# Nanobody design against DinB

The target is the damage-inducible protein DinB from Alphaproteobacteria, or possibly one domain of it.

Target sequence: MTDMTRMMTHYMAWANRVMMNSVAKLPEAEISKPRQALFGTIAHTFNHILVIEDIFRAHLEGRKHGYTARNTKASPPFAEVRERLGAMDLYYVDLAERLSVEELNETVHFEFVGGGAGAMTRQEILLHLVNHATYHRGFVSDMLFQIPFSADANDLTVFLRDAWPALKH

Starting nanobody: QVQLVQSGGGLVQAGGSLRLSCAASVRLSRLYVMGWYRQAPGKQRELVADIFYARYLDYADSGKGRFTISRDNAKNTVYLQMNRLKPEDTAVYYCHAVSVRRGIQEAWGQGTQVTVSS

This is the structural model for those sequences.
């Protein structure tokens, strides 16, 4: 359980950085181009991942956040999103490395942005963030295909083959 | 605690080459990221190149095509090969590493001066 949560949190950080490094090779115009996509642009889709990670960080820390919606009206420039998401992912890697089994199983109480009470364990929150980031990287992959452009491979099995075994030691 | 010991650097004429070395006190595979920053007088410290998860190379634009980051896992050492040096590359170069295994630990090398003369 603890090893799986640590591994998946590392996967989130790795996959986000691998894909963002690939995206950074594109002209800025392509990264900010309006497309037929849920969040409109590649940059905005990554910003949505960051916003959700930031919201749940506030819940985990027992503090308020300033978000009134999960989908923000605009996105910062991609370079800013990339830097902030990298730092946020490192925060989650550090958190997963430090939490005990007992702390992972403790329930966090919070309010959803749209209203309503939430109660989830820290482990459930971490796995949600990993799952959510993977979901939205899927939309980025589809937008990249339409350019066309291929990001470097970022599947979980690629991480487990190429990165995780060395770090696990 | 991760400790970083740098070597290399010095004075070189424009168009020349230098190799910087940085030995880590832990296996490189235990590091989240390791690489090189530089700071020119009056400027902020900036990324030059790094290795992410002991495998994935990233380069800042300023040295792209001229600088190569590499590693020797047996020696726990990362290298920065700098070719076709320009006076603009004059800076103090810092080795940097982040470990996450027992919580975040950030380490910096002592710094080494690289001076590129016209």
């Amino acid at each position: 359980m603890t090893d799986m949560t640590r591994m998946m949190t590392h996967y989130m950080a790795w996959a986000n950085r691998v894909m963002m490094n690939s995206v950074a090779k594109l002209p800025e115009a392509e990264i900010s181009k309006p497309r037929q996509a849920l969040f409109g642009t590649i940059a905005h889709t990554f910003n949505h991942i960051l916003v959700i990670e930031d919201i749940f960080r506030a819940h985990l820390e027992g503090r308020k956040h300033g978000y009134t919606a999960r989908n923000t009206k605009a996105s910062p420039p991609f370079a800013e999103v990339r830097e902030r998401l990298g730092a946020m992912d490192l925060y989650y890697v550090d958190l997963a490395e430090r939490l005990s089994v007992e702390e992972l199983n403790e329930t966090v109480h919070f309010e959803f942005v749209g209203g309503g009470a939430g109660a989830m364990t820290r482990q459930e929150i971490l796995l949600h963030l990993v799952n959510h980031a993977t979901y939205h990287r899927g939309f980025v992959s589809d937008m990249l295909f339409q350019i066309p452009f291929s990001a470097d491979a970022n599947d979980l099995t690629v991480f487990l083959r190429d990165a995780w075994p060395a770090l696990k030691h | 605690q991760v400790q970083l010991v740098q070597s290399g650097g010095g004075l070189v004429q424009a168009g020349g080459s230098l190799r910087l070395s940085c030995a880590a006190s832990v296996r490189l595979s235990r590091l989240y990221v390791m690489g090189w920053y530089r700071q020119a007088p009056g400027k902020q410290r900036e990324l030059v190149a790094d290795i992410f998860y002991a495998r994935y190379l990233d380069y800042a634009d300023s040295g792209k095509g001229r600088f190569t980051i590499s590693r020797d896992n047996a020696k726990n050492t990362v290298y920065l090969q700098m070719n076709r040096l320009k006076p603009e590359d004059t800076a103090v170069y810092y080795c940097h590493a982040v470990s996450v295994r027992r919580g975040i630990q950030e380490a910096w090398g002592q710094g080494t001066q690289v001076t590129v003369s016209s």

The site is almost entirely helical. It includes a stretch from R6 to N21, another from L90 to R98 and a third from F159 to L167, with H169 in a loop. Numbering is sequential along each chain and follows no antibody scheme.

Structures and binding effects here are a prediction model's presumably sensible guesses, not measurements. Each step mutates the parent, the best design so far, and mutated positions always belong to the nanobody.

## CDR2 and the flanking loops

Step 1 changes R to A at position 30 (CDR1), R to N at 55 (CDR2) and I to N at 104 (CDR3), and predicted affinity decreases sharply. R30 only grazes the target, but N55 gives up a salt bridge to target D162. N104 keeps the backbone hydrogen bond to target D94 while losing hydrophobic packing on L90. Either loss could matter.

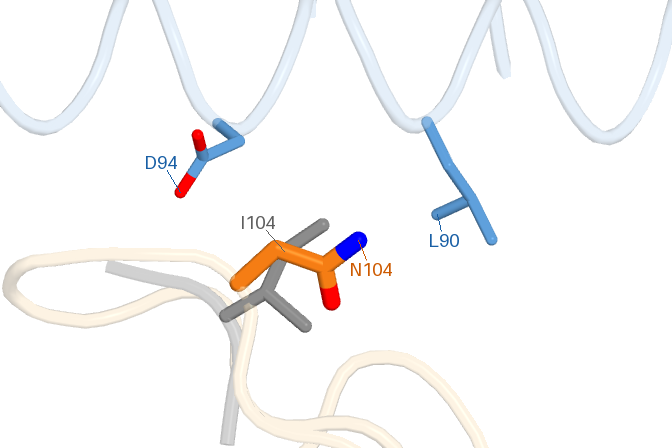
I to N at 104 beside target L90 and D94, with the old side chain gray, the new one orange and target residues blue. The close-ups each come from a single predicted structure, whose polar contacts are dashed; the text goes by what most predictions agree on, which may be fewer bonds.

Step 2 combines Y to F at position 53, R to S at 55 and Y to K at 56, all in CDR2, with I to P at 104. It comes out far behind in the prediction, with no reliable binding mode. In the parent, Y53 hydrogen-bonds to target H10 and Y56 rests on target W14. Proline also lacks a backbone NH, which may break the bond from position 104 to D94.

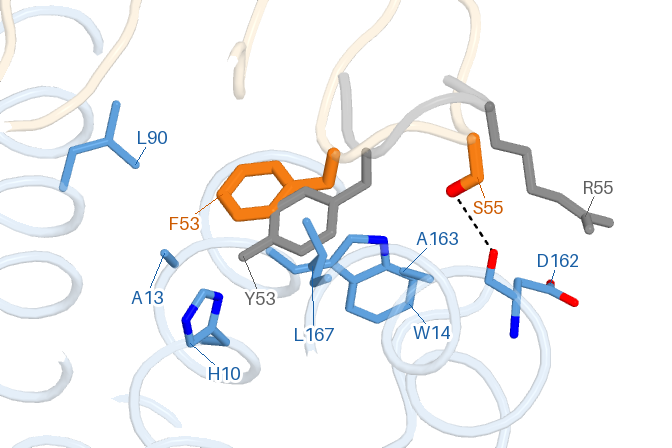
Y to F at 53 and R to S at 55, with target H10, W14, D162 and L167.

In step 3, Y to F at position 53, D to Q at 58 (CDR2) and R to W at 101 (CDR3) are predicted to be very damaging. The model cannot place this variant confidently. Phenylalanine lacks the tyrosine hydroxyl, and glutamine lacks the charge that pairs D58 with target R17 and R82. Removing R101 from near the like-charged target R6 evidently does not compensate.

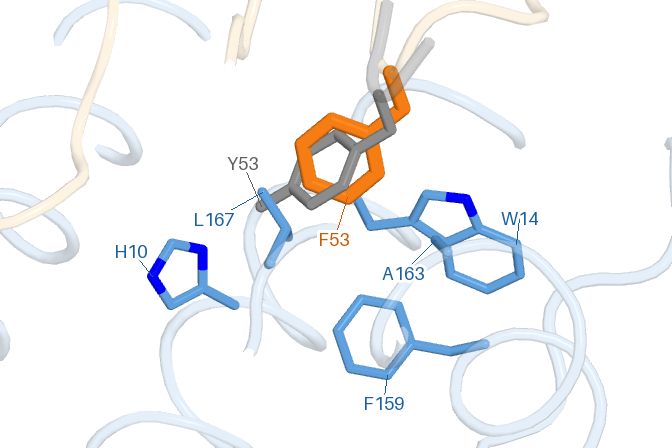
Y to F at 53 among target H10, W14, F159, A163 and L167.

Step 4, Y to L at position 56 and D to K at 58, is predicted to diminish binding. L56 touches target V18 instead of W14, and the nanobody's F52 also leaves W14. K58 replaces the salt bridges with a positive charge against target R17 and near R82, which is probably unfavorable.

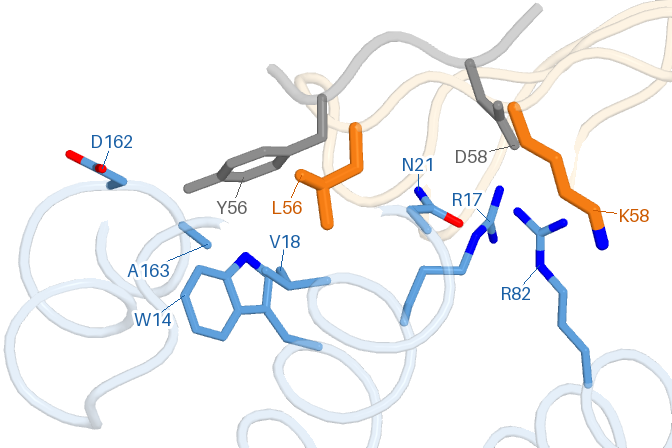
Y to L at 56 and D to K at 58, with target W14, R17, V18 and R82.

With Y to W at position 53 and Y to N at 56, step 5 falls far behind in the prediction and yields no trustworthy complex. The parent's Y53 nestles among target H10, W14, F159, A163 and L167, where tryptophan may fit poorly. Asparagine offers no ring to lay against W14.

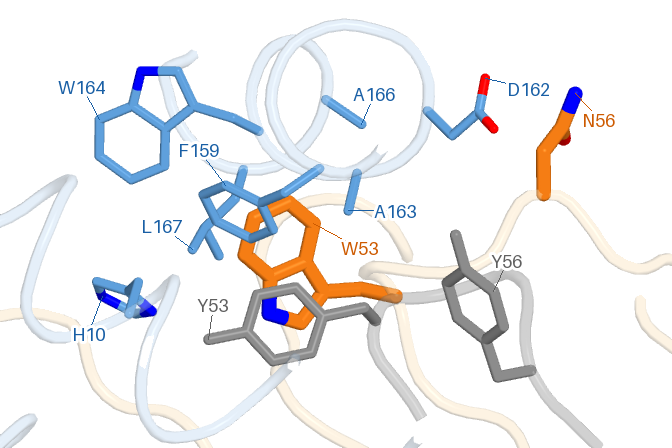
Y to W at 53 and Y to N at 56, overlaid on the parent's pose near target H10, F159, D162 and L167.

## CDR1, CDR3 and the surface around target V93

Step 6 changes R to N at position 30 and V to A at 100 (CDR3), and predicted affinity decreases. Position 30 stays marginal. V100 packs on target V93, whereas the shorter alanine only brushes nearby residues, so lost hydrophobic contact is the likelier cause.

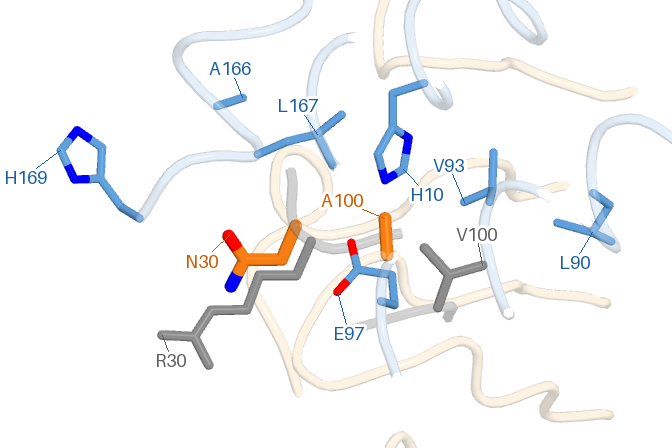
V to A at 100 and R to N at 30, with target V93, E97, A166 and L167.

Step 7 brings R to S at position 30, Y to F at 32 (CDR1), Y to I at 53 and V to N at 100. The set is predicted to be very harmful, and its placement is uncertain. The parent's Y32 lies on target A13, L90 and V93. Phenylalanine might preserve that, but I53 has neither ring nor hydroxyl, and N100 makes a hydrophobic contact point polar.

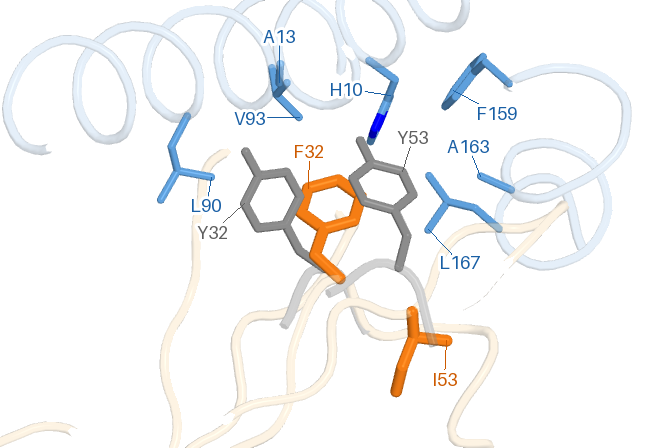
Y to I at 53 and Y to F at 32, overlaid on the parent's pose near target H10, L90, V93 and F159.

Predicted affinity drops steeply in step 8, which makes S to F at position 29 (CDR1), R to G at 55 and V to I at 98 (CDR3). No dependable pose emerges. In the parent, S29 touches target A166 and V98 touches L90, so larger residues may crowd both spots. Glycine also removes the charged partner of target D162.

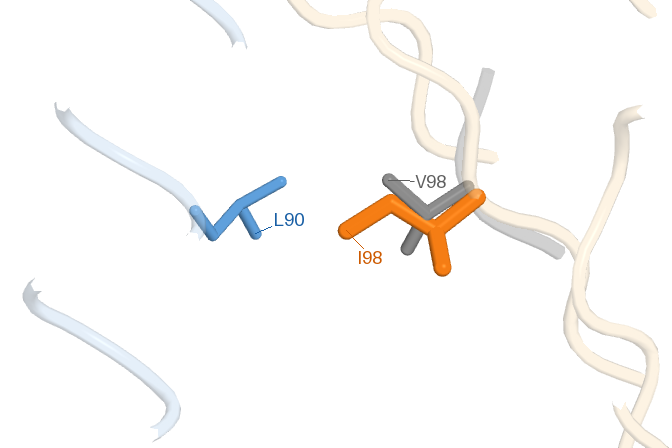
V to I at 98, overlaid on the parent's pose beside target L90.

Step 9, R to S at position 30 and R to G at 102 (CDR3), is predicted to boost binding. R102 has no lasting target contact, but G102 forms a backbone hydrogen bond to target E97, perhaps because glycine lets the loop bend closer. S30 barely reaches the target, though its contribution cannot be separated. This design becomes the parent.

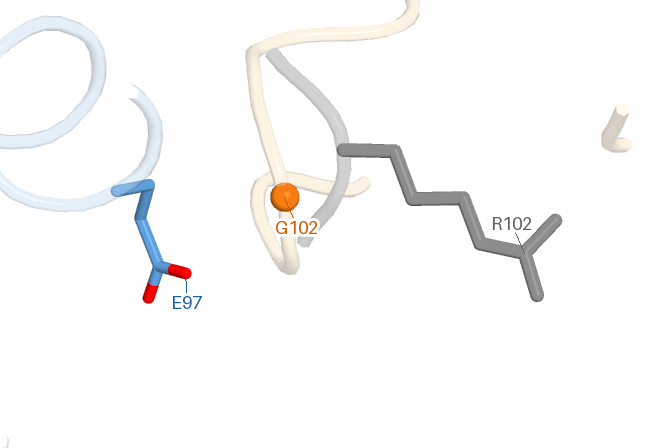
R to G at 102 beside target E97.

## Contacts around target D162, H10 and E97

Step 10 changes R to E at position 55, Y to R at 56 and V to T at 100, and comes out far behind in the prediction. E55 puts an acid against target D162. R56 gains a salt bridge to target D152 but abandons W14, and T100 keeps V93 while losing its packing on E97. The new salt bridge apparently cannot offset the rest.

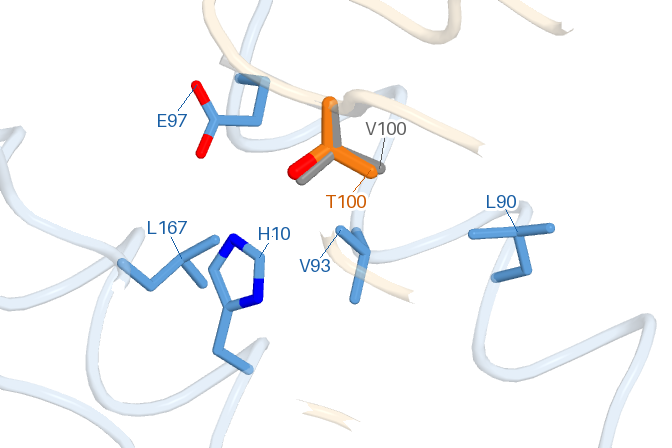
V to T at 100, with target L90, V93 and E97.

In step 11, V to R at position 100 and G to R at 102 are predicted to diminish binding greatly. The model finds no convincing arrangement. Restoring R102 probably costs the backbone bond to target E97, and a long, charged residue seems ill suited to valine's place on V93.

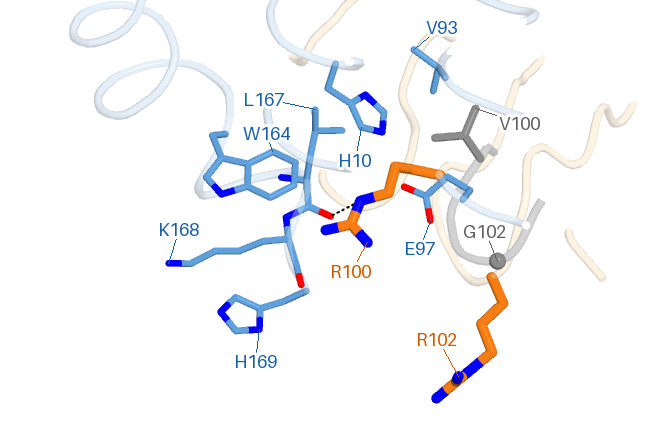
V to R at 100 and G to R at 102, with target H10, V93, E97 and H169.

Step 12 makes Y to V at position 53, D to T at 58 and G to F at 103 (CDR3), and predicted affinity decreases heavily. Of the tyrosine's target partners, V53 keeps only A163. T58 trades its salt bridges for a hydrogen bond to target N21. F103 reaches target R98, but the neighboring G102 loses its bond to E97.

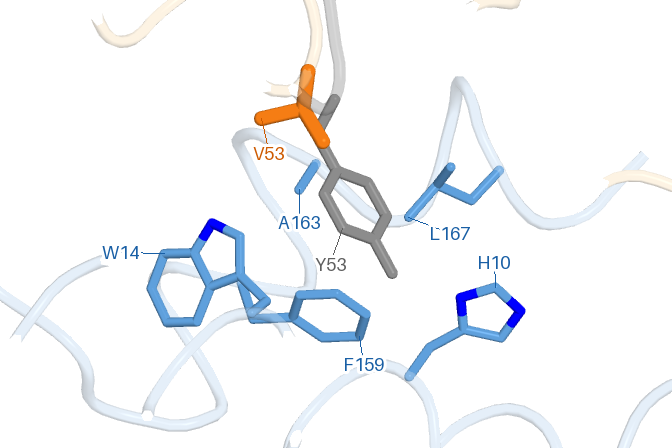
Y to V at 53 among target H10, W14, F159, A163 and L167.

Step 13 is predicted to be strongly damaging with S to I at position 30, Y to I at 32, D to Q at 58 and I to R at 104. I30 makes no stable contact, I32 loses target V93, and R104 loses L90. Q58 hydrogen-bonds to target R82 but cannot form salt bridges. The bond from G102 to E97 also disappears, so several losses may add up.

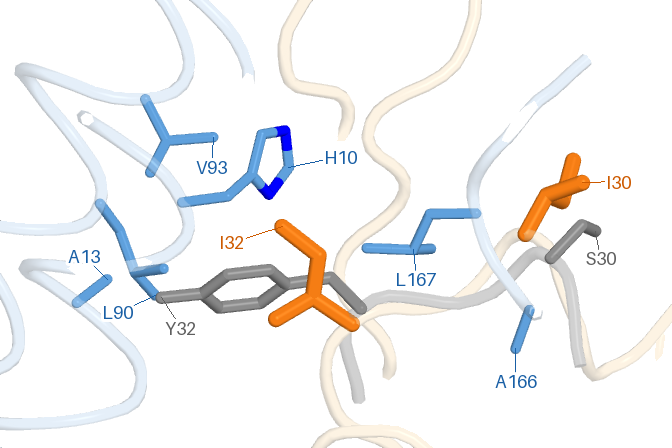
Y to I at 32 and S to I at 30, with target L90, V93, A166 and L167.

Step 14 combines R to K at position 27 (CDR1), Y to L at 56, R to N at 101 and G to D at 102, and is predicted to be very harmful. Position 27 has little contact to lose, while L56 again leaves target W14. N101 gives up the packing and hydrogen bond that R101 makes with target H169 in this parent. D102 no longer bonds to E97, whose negative charge may repel it.

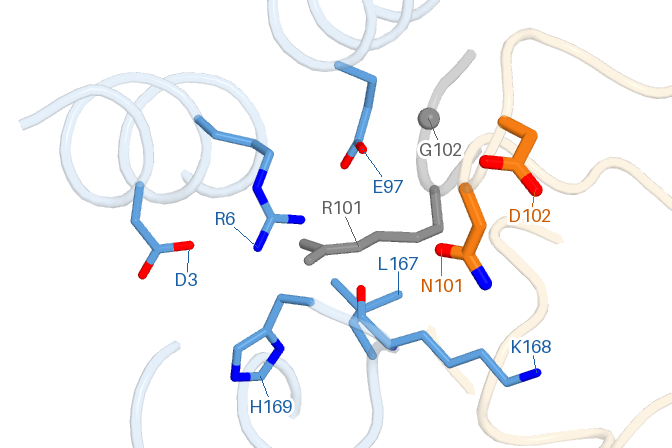
R to N at 101 and G to D at 102, with target R6, E97 and H169.

## The L90 surface and the loops around it

Step 15, with S to Y at position 30, Y to R at 32 and Y to N at 56, lands far behind in the prediction. It cannot be positioned with confidence. Arginine is probably a poor substitute for Y32 on the hydrophobic target residues L90 and V93, and N56 removes the ring next to W14.

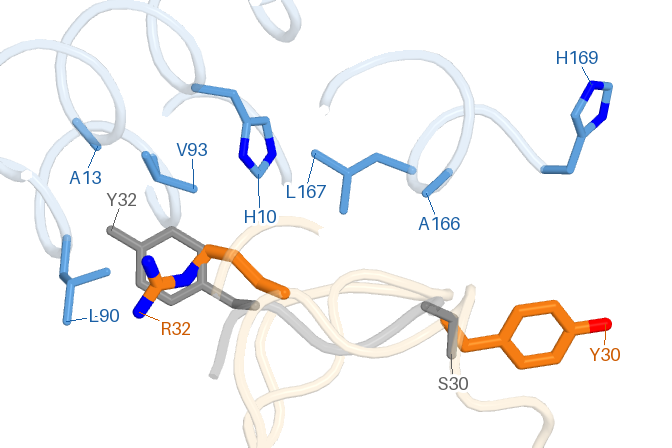
Y to R at 32 and S to Y at 30, with target L90, V93, A166 and L167.

Step 16 makes F to W at position 52 and L to T at 57 in CDR2, plus I to L at 104 and Q to R at 105 in CDR3. Predicted affinity increases. L104 preserves the packing on target L90 and D94 and the backbone bond to D94. W52 lies against target R17, where a broad ring can favor a cation, but loses W14. T57 merely skims N21, and R105 stays clear of the target.

Elsewhere, R101 gains a salt bridge to target E97 and Y56 reaches V18. Y53 hydrogen-bonds to the W14 backbone instead of H10 and leaves F159, while the nanobody's D50 loses its salt bridge to R17. No single mutation can be credited, and all four pass into the new parent.

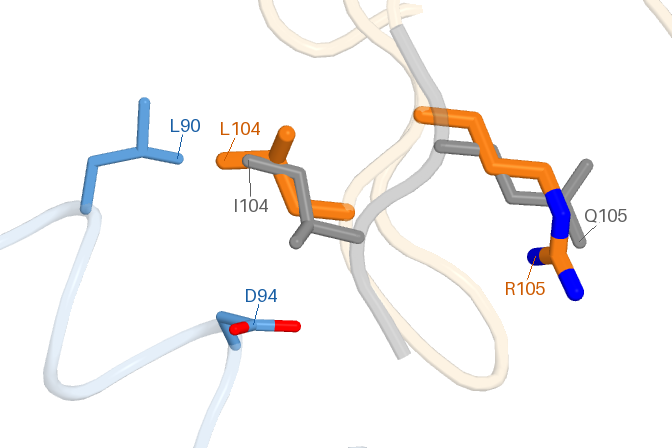
I to L at 104 and Q to R at 105, with target L90 and D94.

Step 17 changes L to I at position 28, V to S at 33 and M to I at 34, all in CDR1, and comes out ahead in the prediction. None holds a target contact before or after, so the effect is presumably indirect, perhaps through loop shape. Y32 gains target L167, W52 gains W14, and D50 pairs with R17 again. Meanwhile Y53 loses its bond to the W14 backbone, Y56 leaves V18, and D58 parts from R82. These mutations are kept.

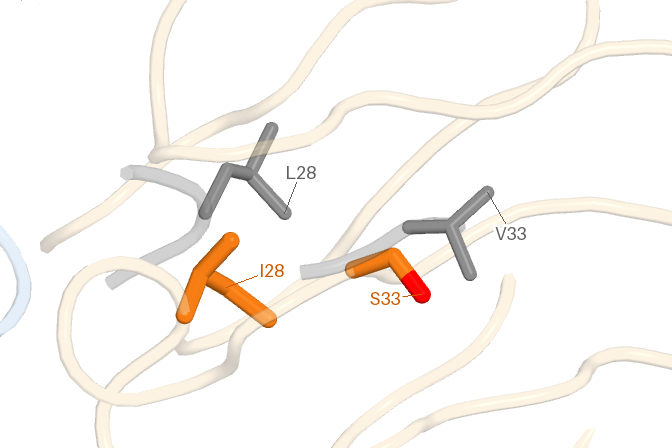
L to I at 28 and V to S at 33, with no target residue near enough to draw.

## What the target favors

The best design carries the mutations of steps 9, 16 and 17. It comes out far ahead of the start in the prediction, with a confidently modelled interface.

Final nanobody: QVQLVQSGGGLVQAGGSLRLSCAASVRISSLYSIGWYRQAPGKQRELVADIWYARYTDYADSGKGRFTISRDNAKNTVYLQMNRLKPEDTAVYYCHAVSVRGGLREAWGQGTQVTVSS

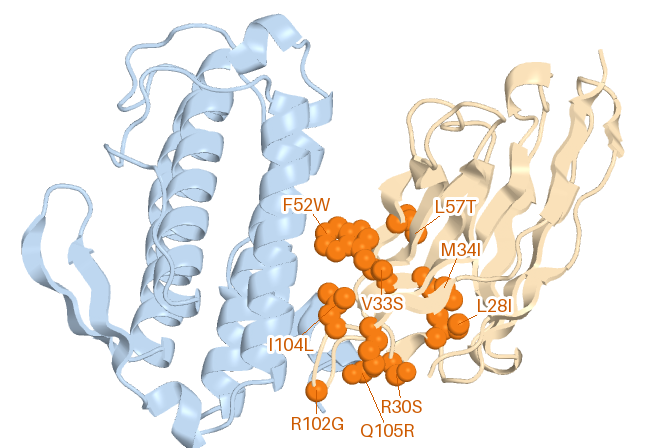
The final complex, with the target pale blue, the nanobody pale orange and side chains that differ from the start as orange spheres.

Because mutations come in groups, preferences at single positions are inferences. The predictions favor an aromatic CDR2, with W52, Y53 and Y56 around target W14. Y53 also hydrogen-bonds to H10 and packs on F159, A163 and L167, and every variant replacing it falls far behind. Complementary charges surround these rings: D50 and D58 pair with target R17, and R55 with D162.

Around target L90 and V93, the predictions favor tyrosine at nanobody position 32, valine at 100 and leucine or isoleucine at 104. Backbone hydrogen bonds tie G102 to target E97 and L104 to D94. R101 is worth keeping for E97 and H169, despite the nearby target R6.

The predictions argue against losing the CDR2 tyrosines, neutralizing or reversing the charges at 55 and 58, shrinking V100, placing polar residues at 100 or 104, and replacing G102 with a charged side chain.